# Side chain by side chain: a minibinder for a spore coat protein U/FanG domain

Along one side of this betaproteobacterial spore coat protein U/FanG domain-containing protein, the C-terminal strand runs between a hydrophobic patch and a loop rich in glycine, alanine and proline. A 64-residue minibinder covers that surface, pairing its first strand with the target's last and setting a helix against the loop.

Target sequence: MKKLILAATLLSGLGVSAWMAQAASTSGQFNVNVTLNSTCSLAAITALDFTYTSFQGAAATATGGGFSVTCTNTLPYTFGLQVGSGAATPPGAATVTVTDNAVNLQYTVGTSAAGGTGNGSAQSYNVTGTMVSGQSGTCATASCTNAAATNKTQTLILNF

Starting binder: QYKKSIYAIQDPDNGGVVYFPPVPAKFAEKMFKALVAQKTPKGIIAAAKKVAEESKEEEKSEES

Structure prediction before any mutation:
Amino acid sequence: MKKLILAATLLSGLGVSAWMAQAASTSGQFNVNVTLNSTCSLAAITALDFTYTSFQGAAATATGGGFSVTCTNTLPYTFGLQVGSGAATPPGAATVTVTDNAVNLQYTVGTSAAGGTGNGSAQSYNVTGTMVSGQSGTCATASCTNAAATNKTQTLILNF
Amino acid sequence: QYKKSIYAIQDPDNGGVVYFPPVPAKFAEKMFKALVAQKTPKGIIAAAKKVAEESKEEEKSEES
């Protein structure tokens, strides 16, 4: 009886004493300050391509003009268009109308949306193009391209 | 309303597009004037590069 009680007390005393002896610690706090700079990127624009026959009875619609936008999540952005050597200031225009100076055909360029909101991933859009019906154009041979045009370069503007 | 613009200009010589880095809105008038002075697509791309480079140099100078 006395030896079993002393053994249990020693086990309890040793276990309790060993676990009750702890070192004190000290701590401090500091700030972590973060500045996030938002930005966009613009990629993968393809040309607008038209095929037009003089005096055609329907309007023409361009093919191509796909592009992608990647902006910081929640960042709003808008599109604008500017004729290359023409007169428009940013944010640019919603549409631009140009008469190609090699083949003398008028076309209007737009975008598939006025803008968007970034989500951190690529978002797909198009530049779009139309030609009104009934145009003659200018071509002295069986067919012409606008390779010699000086006003065929247009600018897409992404504002954010 | 907006702070920066990215300009994307078709390079007709190789069918590609030149993407310019973000240009601060305060350079918008300078970019416009530089582009409208050009008579060729190659001149337009060269003028846009010059303005974009100038905007980077000013940004570096302000940070130092």
């Amino acid at each position: 009886m006395k030896k079993l009680i002393l053994a249990a007390t020693l086990l309890s005393g040793l276990g309790v004493s060993a676990w009750m002896a702890q070192a004190a610690s000290t701590s401090g706090q500091f700030n972590v300050n973060v500045t996030l700079n938002s930005t966009c990127s613009l990629a993968a624009i393809t040309a607008l391509d038209f095929t037009y026959t003089s005096f055609q009875g329907a309007a023409a619609t361009a093919t191509g003009g796909g592009f992608s936008v990647t902006c910081t999540n929640t960042l709003p952005y808008t599109f604008g268009l500017q004729v290359g050597s023409g007169a428009a200031t940013p944010p640019g225009a919603a549409t631009v109308t140009v008469t190609d100076n090699a083949v003398n055909l008028q076309y209007t360029v737009g975008t598939s949306a006025a803008g968007g909101t970034g989500n951190g991933s690529a978002q797909s859009y198009n530049v779009t193009g139309t030609m009104v019906s009934g145009q003659s154009g200018t071509c002295a041979t069986a067919s012409c391209t606008n390779a010699a045009a000086t006003n065929k370069t247009q600018t897409l503007i992404l504002n954010f | 309303q907006y702070k920066k613009s990215i300009y994307a200009i078709q390079d007709p010589d190789n069918g590609g597009v030149v993407y310019f880095p973000p240009v601060p809105a305060k350079f918008a008038e300078k970019m416009f004037k530089a582009l409208v002075a050009q008579k060729t697509p190659k001149g337009i791309i060269a003028a846009a590069k010059k303005v974009a480079e100038e905007s980077k140099e000013e940004e570096k100078s302000e940070e130092s």

Each round makes one or two changes to the current lead, the best binder up to that point. All structures and binding outcomes here come from computation, and none from experiment.

## Round 1: Ala8→Leu

What does leucine do at position 8, in the binder's first strand?

Prediction: The variant ranks lower. Ala8 makes a backbone hydrogen bond with target Leu156. Leucine could in principle keep that bond, but the complex can no longer be modelled reliably, so crowding by the larger side chain is only a guess.

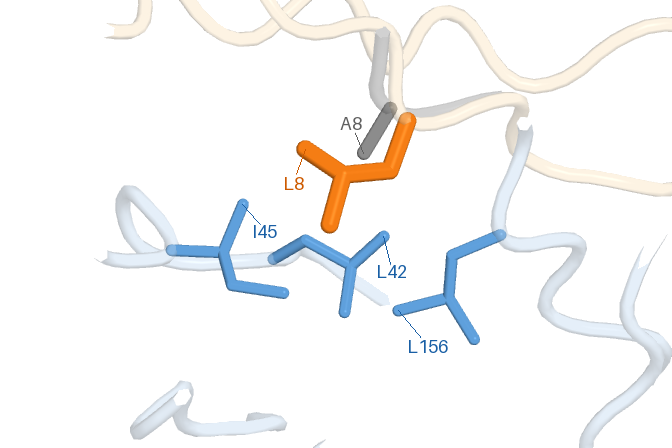
Ala8→Leu, with the old side chain in gray, the new one in orange, and target Leu42, Ile45 and Leu156 in blue. Throughout, dashed lines are the polar contacts of just the one model drawn; the discussion ignores those that don't recur across predictions.

## Round 2: Ala8→Asn and Ile44→Arg

How does the binder respond to asparagine at position 8 plus arginine in its second helix?

Prediction: Predicted affinity decreases sharply. Ala8 sits by hydrophobic target residues and binder Ile44 rests against target Gly84, so both changes put polar groups where nonpolar ones were. No dependable structure emerges, and neither change can be blamed alone.

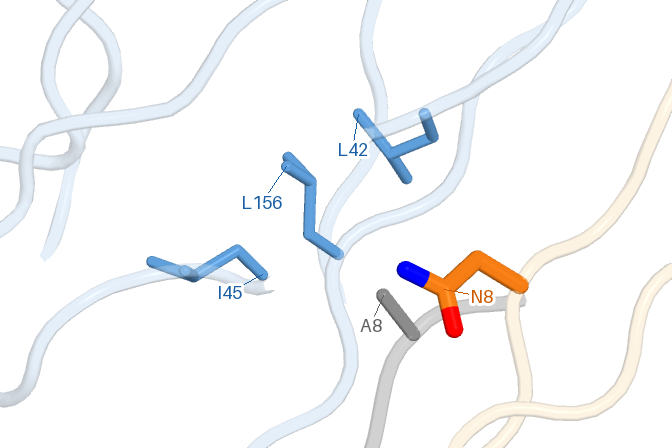
Ala8→Asn beside target Leu42, Ile45 and Leu156.

## Round 3: Lys3→Tyr

What happens when the binder's first strand begins with tyrosine?

Prediction: There is a large predicted loss. Lys3 bonds to target Phe160 through backbone atoms, which tyrosine also has. The variant's placement is uncertain, and the known contact does not explain the drop.

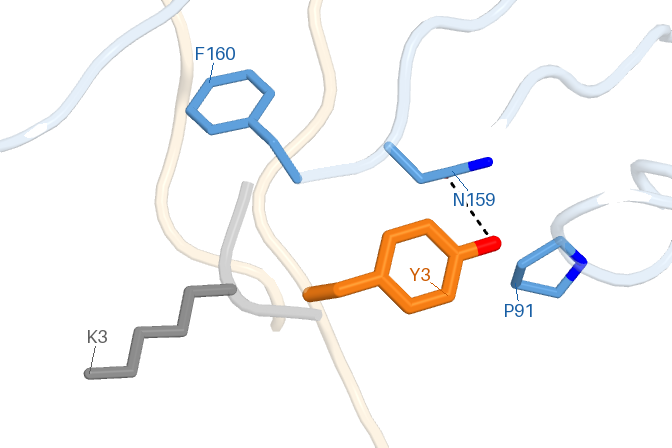
Lys3→Tyr near target Pro91, Asn159 and Phe160.

## Round 4: Ala8→Tyr and Phe32→Gln

What if the binder gains a ring in its first strand and gives one up in its first helix?

Prediction: The pair ranks worse. In the current lead, Ala8 pairs with target Leu156, while Phe32 lies against target Gln82, Ala87 and Ala88. Tyrosine may be too bulky, but the variant yields no trustworthy structure and this round cannot separate the changes.

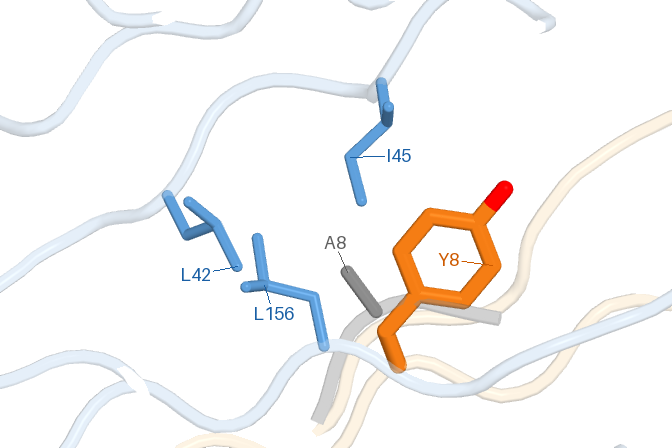
Ala8→Tyr with target Leu42, Ile45 and Leu156.

## Round 5: Ile6→Thr

How does threonine compare with isoleucine at binder position 6?

Prediction: The change is predicted to be deleterious. Ile6 nestles among target Cys40, Ser41, Leu42, Leu158 and Phe160, and shares a backbone hydrogen bond with Leu158. A shorter side chain bearing a hydroxyl probably suits this oily patch poorly, although the new contacts cannot be established.

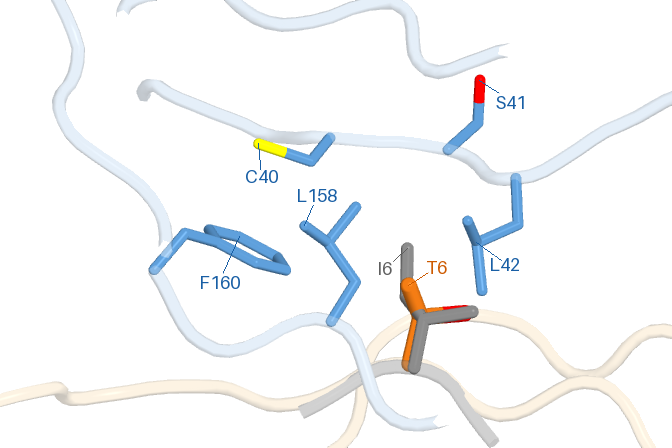
Ile6→Thr among target Cys40, Ser41, Leu42, Leu158 and Phe160.

## Round 6: Lys4→Ala

What comes of cutting the binder's Lys4 back to alanine?

Prediction: Predicted affinity increases greatly, and the variant becomes the current lead. Both residues touch target Phe160 and hydrogen-bond to its backbone. Elsewhere, binder Tyr2 loses contact with target Pro91, and binder Ile6 with target Ser41. None of this explains the gain; perhaps lysine's charge is unwelcome at this point in the strand.

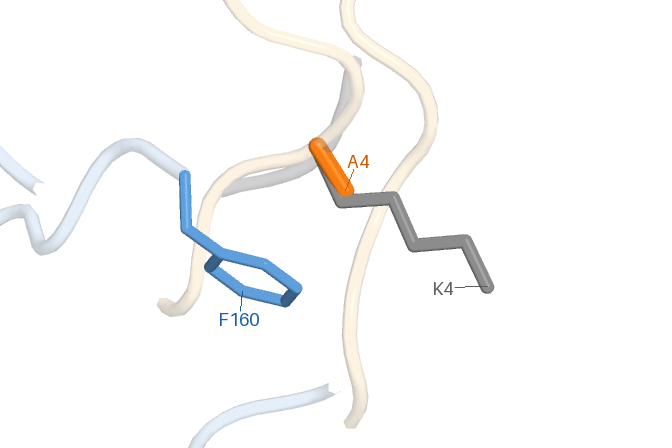
Lys4→Ala next to target Phe160.

## Round 7: Ile9→His

How does histidine fare further along the same binder strand?

Prediction: It ranks lower. Ile9 leans on target Thr155, whereas histidine meets target Thr153 instead. Isoleucine's branched side chain favors strands and may be the better neighbor for Thr155.

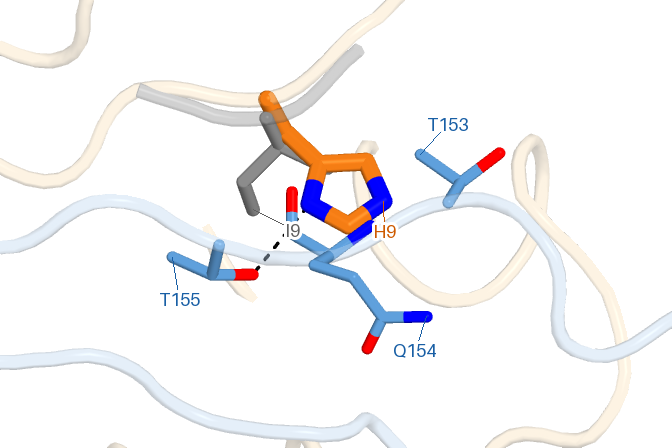
Ile9→His alongside target Thr153, Gln154 and Thr155.

## Round 8: Ile6→Leu and Ala8→Phe

What do leucine and phenylalanine do together in the binder's first strand?

Prediction: The variant ranks far worse. Leu6 keeps isoleucine's contacts and adds target Ser41, while Phe8 reaches target Leu42, Ile45 and Leu156. Both backbone bonds survive. However, Tyr19, on the binder's second strand, loses its packing and its hydrogen bond with target Ile45. The new ring may be displacing it, though Leu6 could share the blame.

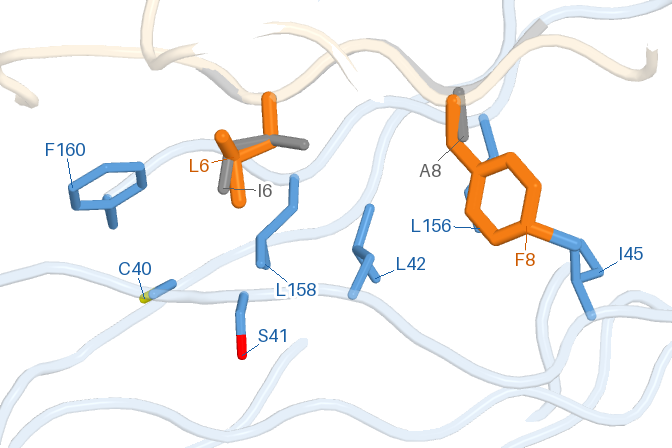
Ile6→Leu and Ala8→Phe with target residues including Leu42, Ile45, Leu156 and Leu158.

## Round 9: Ser5→Asn and Ala8→Leu

What if leucine at binder position 8 comes with asparagine at position 5?

Prediction: The combination is predicted to be strongly deleterious. Ser5 hydrogen-bonds to target Asn159, and Ala8 to target Leu156. Longer side chains might disturb this stretch, but the variant has no well-defined position on the target. Leucine alone already ranks lower in round 1; asparagine's share is unknown.

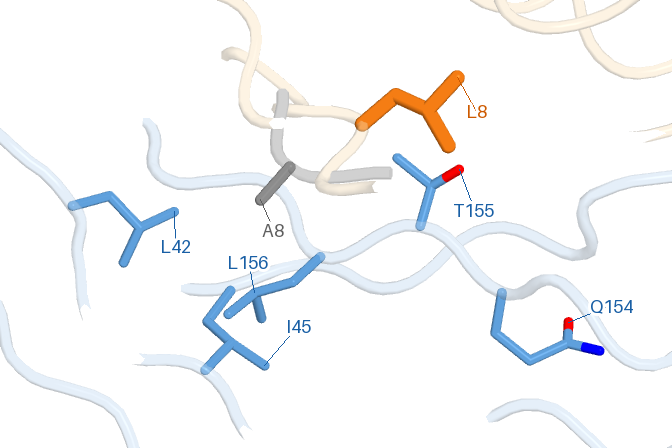
Ala8→Leu, with the variant overlaid on the earlier design's pose, near target Leu42, Ile45 and Leu156.

## Round 10: Phe32→Tyr and Ile44→Val

How does one conservative change in each of two binder helices play out?

Prediction: The result is a large predicted loss. In the current lead, Phe32 contacts target Gln82, Thr89, Pro90 and Pro91, and Ile44 contacts target Gly84 and Thr153. The changes add a hydroxyl and remove a carbon, but the modelled complex is too uncertain to show which matters.

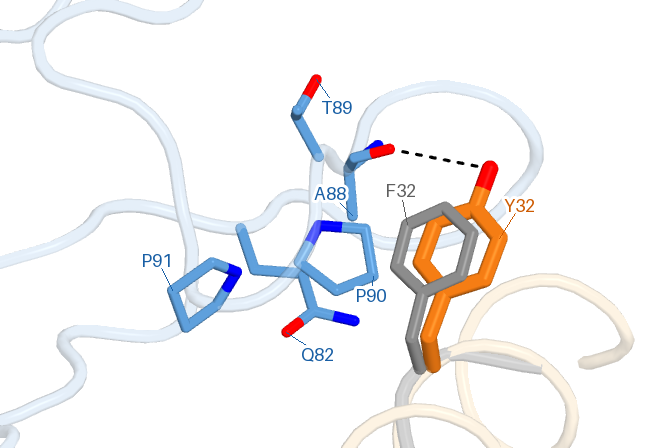
Phe32→Tyr facing target Gln82 and Ala88 through Pro91.

## Round 11: Ile44→Val

What does valine at binder position 44 do by itself?

Prediction: It is predicted to be neutral and is not kept. The shorter side chain gives up target Gly84 and Thr153 and finds no lasting partner, so those contacts seem dispensable. That points to Tyr32, alone or with valine, as the trouble in round 10.

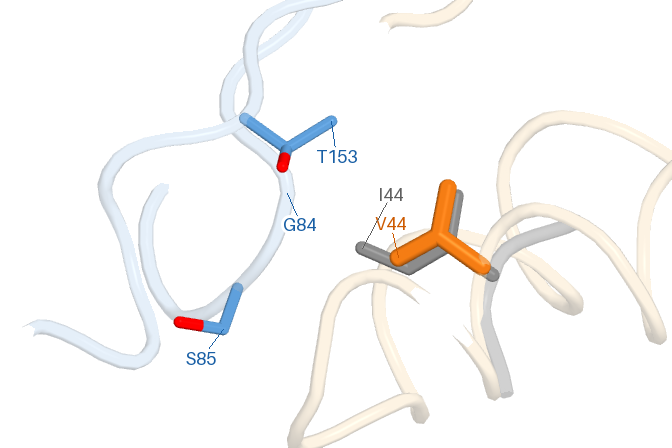
Ile44→Val near target Gly84, Ser85 and Thr153.

## Round 12: Pro22→Val

What follows from replacing this binder loop proline with valine?

Prediction: Predicted affinity decreases steeply. Pro22 sits against target Phe160, and with valine the binder cannot be placed with any certainty. Proline restricts the backbone and fits well against aromatic rings, so the change may cost both loop shape and packing.

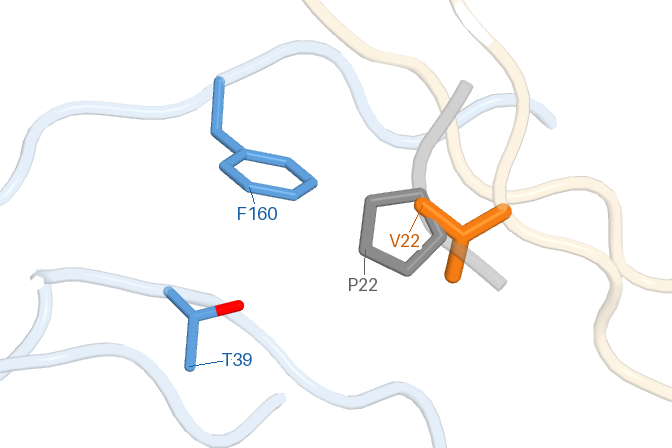
Pro22→Val beside target Thr39 and Phe160.

## Round 13: Ala8→Met

How does flexible methionine do at binder position 8?

Prediction: It ranks worse. Met8 retains the backbone bond to target Leu156 and adds side-chain contacts with target Leu42, Ile45 and Leu156. As in round 8, binder Tyr19 stops packing against Ile45, suggesting that a large residue here competes with it for space.

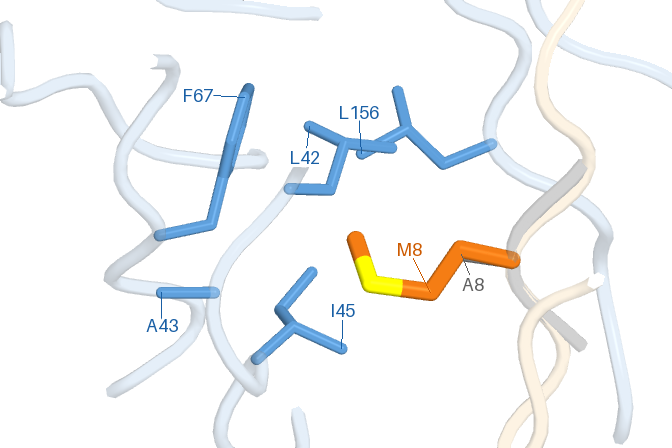
Ala8→Met with target Leu42, Ala43, Ile45, Phe67 and Leu156.

## Round 14: Val36→Ala

What is the effect of alanine at position 36, in the binder's first helix?

Prediction: The change brings a predicted gain and joins Ala4 in the current lead. Valine only grazes target Gln82, Val83, Gly84, Gly86 and Ala87, and alanine just brushes Gln82. Such faint contacts explain little. Alanine favors helices more than valine does, and may also leave the target loop more room.

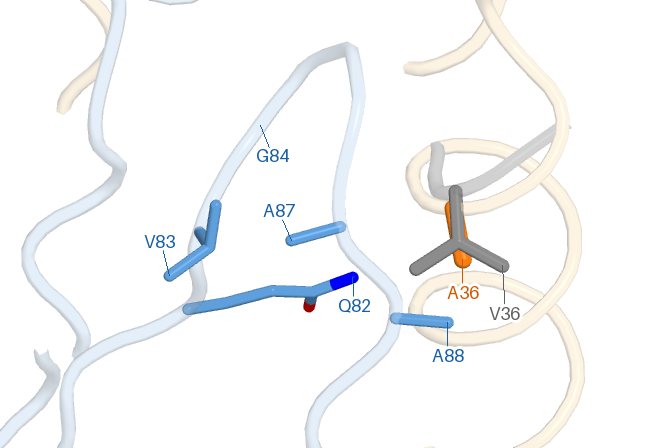
Val36→Ala opposite target Gln82, Val83, Gly84, Ala87 and Ala88.

## Round 15: Phe32→Gln

What happens with glutamine alone at binder position 32?

Prediction: The variant ranks about the same, so Phe32 stays. Both residues hydrogen-bond through the backbone to target Gln82 and lie against Gln82 and Ala88. Glutamine trades target Thr89, Pro90 and Pro91 for Ala87. Meanwhile, binder Ala36 gains target Ser85, and binder Ile44 loses target Gly84. The aromatic ring appears unnecessary here.

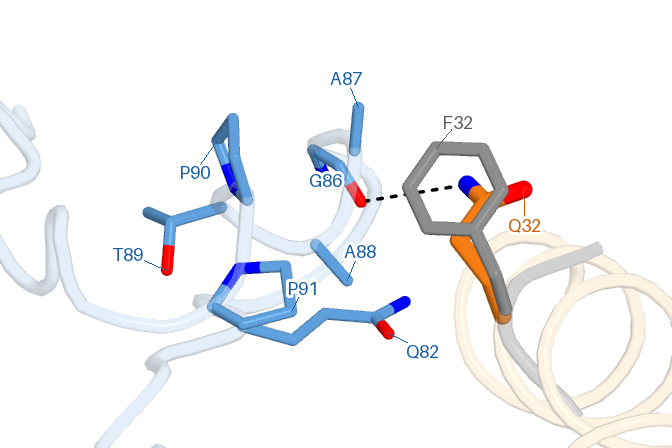
Phe32→Gln with target Gln82 and the loop from Gly86 to Pro91.

## Round 16: Phe32→Ser and Leu35→Ile

How do serine and isoleucine fare one turn apart on that binder helix?

Prediction: The pair ranks higher, and both changes enter the current lead. Ser32 gives up the ring's packing, keeps the backbone bond to target Gln82 and adds a hydrogen bond to the backbone of target Ala88. Ile35 touches Gln82, as leucine does.

Elsewhere, binder Gln10 gains a backbone bond with target Gln154, and binder Ala36 meets target Ser85. Binder Pro41 and Ile44 let go of target Thr153 and Gly84, respectively. The new hydrogen bonds may outweigh the lost packing, but neither change can take sole credit.

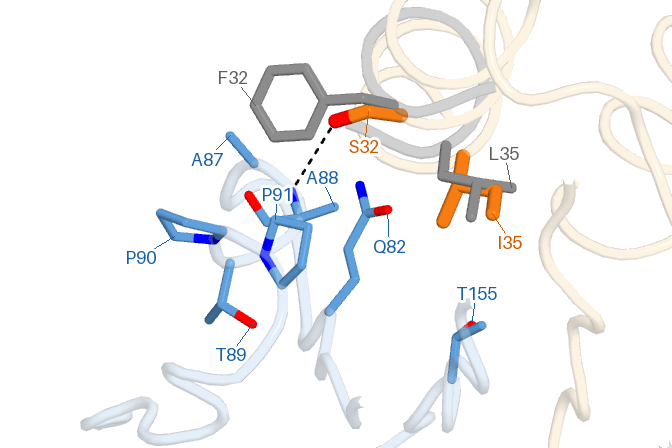
Phe32→Ser and Leu35→Ile near target Gln82, Ala87 through Pro91, and Thr155.

## Round 17: Gln10→Asp

What does a negative charge do at position 10 of the binder's first strand?

Prediction: Predicted affinity is essentially unchanged, and Gln10 remains. Aspartate loses the backbone bond with target Gln154 and only skims that residue and target Thr153. This last link in the strand pairing therefore seems to contribute little.

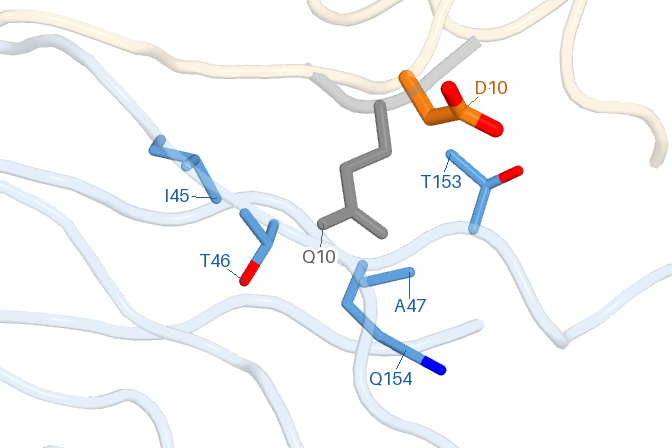
Gln10→Asp with target Ile45, Thr46, Ala47, Thr153 and Gln154.

## Round 18: Ala36→Val and Lys39→Ser

What if valine returns to binder position 36, with serine in the following loop?

Prediction: The variant ranks far lower. Val36 contacts target Gly86, Ala87 and Ala88 in place of Ser85, while position 39 stays at the fringe of target Thr150. Binder Ser32 loses its bond to Ala88 and gains one to target Gln82. Binder Glu29 picks up target Pro90, and the bond from binder Gln10 to target Gln154 disappears. Valine may shift the helix against the loop, in keeping with round 14, though Ser39 could contribute.

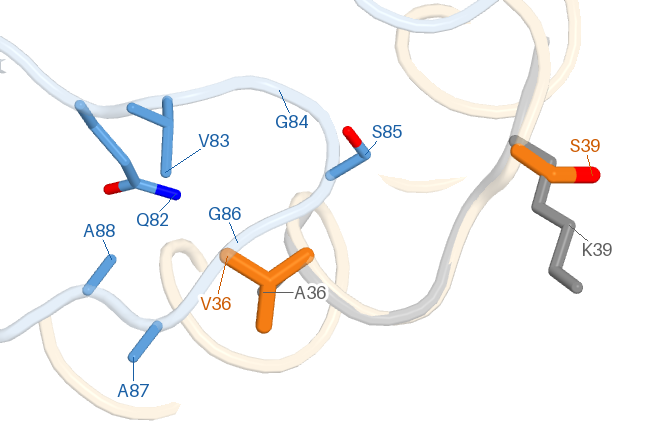
Ala36→Val and Lys39→Ser with target Gln82 through Ala88.

## Round 19: Ala4→Trp

How does tryptophan compare with alanine at binder position 4?

Prediction: The change is predicted to be neutral and is not carried forward. Tryptophan, like alanine, touches target Phe160 and bonds to its backbone. Since small and large side chains do equally well, lysine's disadvantage more likely reflects charge than size.

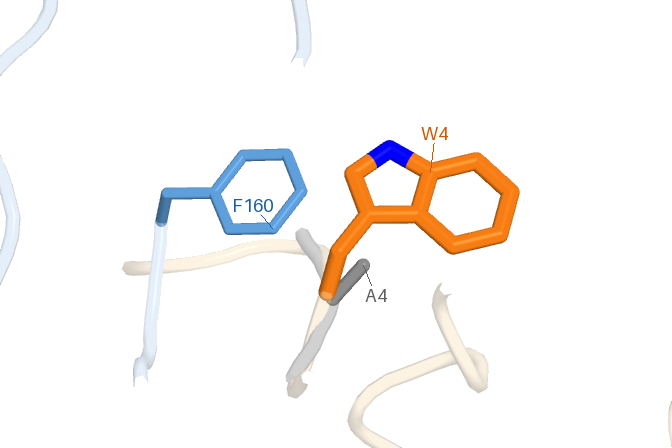
Ala4→Trp next to target Phe160.

## The best design: Lys4→Ala, Phe32→Ser, Leu35→Ile and Val36→Ala

The lead from round 16 is the best overall. It ranks far better than the starting binder, and its interface is predicted with confidence.

Final binder: QYKASIYAIQDPDNGGVVYFPPVPAKFAEKMSKAIAAQKTPKGIIAAAKKVAEESKEEEKSEES

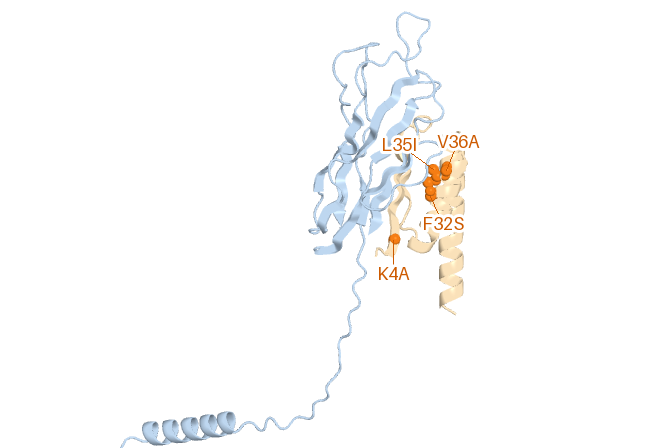
The whole final complex, with the target in pale blue, the binder in pale orange and side chains that differ from the start as orange spheres.

## What this target wants from a binder

The predictions favor a binder strand whose backbone pairs with target Leu156, Leu158 and Phe160. Along it, they prefer uncharged alanine or tryptophan to lysine at position 4, isoleucine at 6 for the hydrophobic patch, and isoleucine at 9 beside target Thr155. Alanine is favored at 8, apparently leaving binder Tyr19 room against target Ile45. Binder Lys3 and Pro22 also look worth keeping, since the one replacement tried for each brings a large predicted loss.

Facing the target loop, the favored helix combines a small, hydrogen-bonding Ser32 with Ile35 and a compact Ala36. The binder's margins seem more forgiving, tolerating aspartate at 10 and valine at 44.

The predictions argue against threonine at 6, histidine at 9, valine at 36 and probably tyrosine at 32. Most consistently, they disfavor enlarging position 8: every variant that does so ranks lower, even when the new side chain touches more of the target.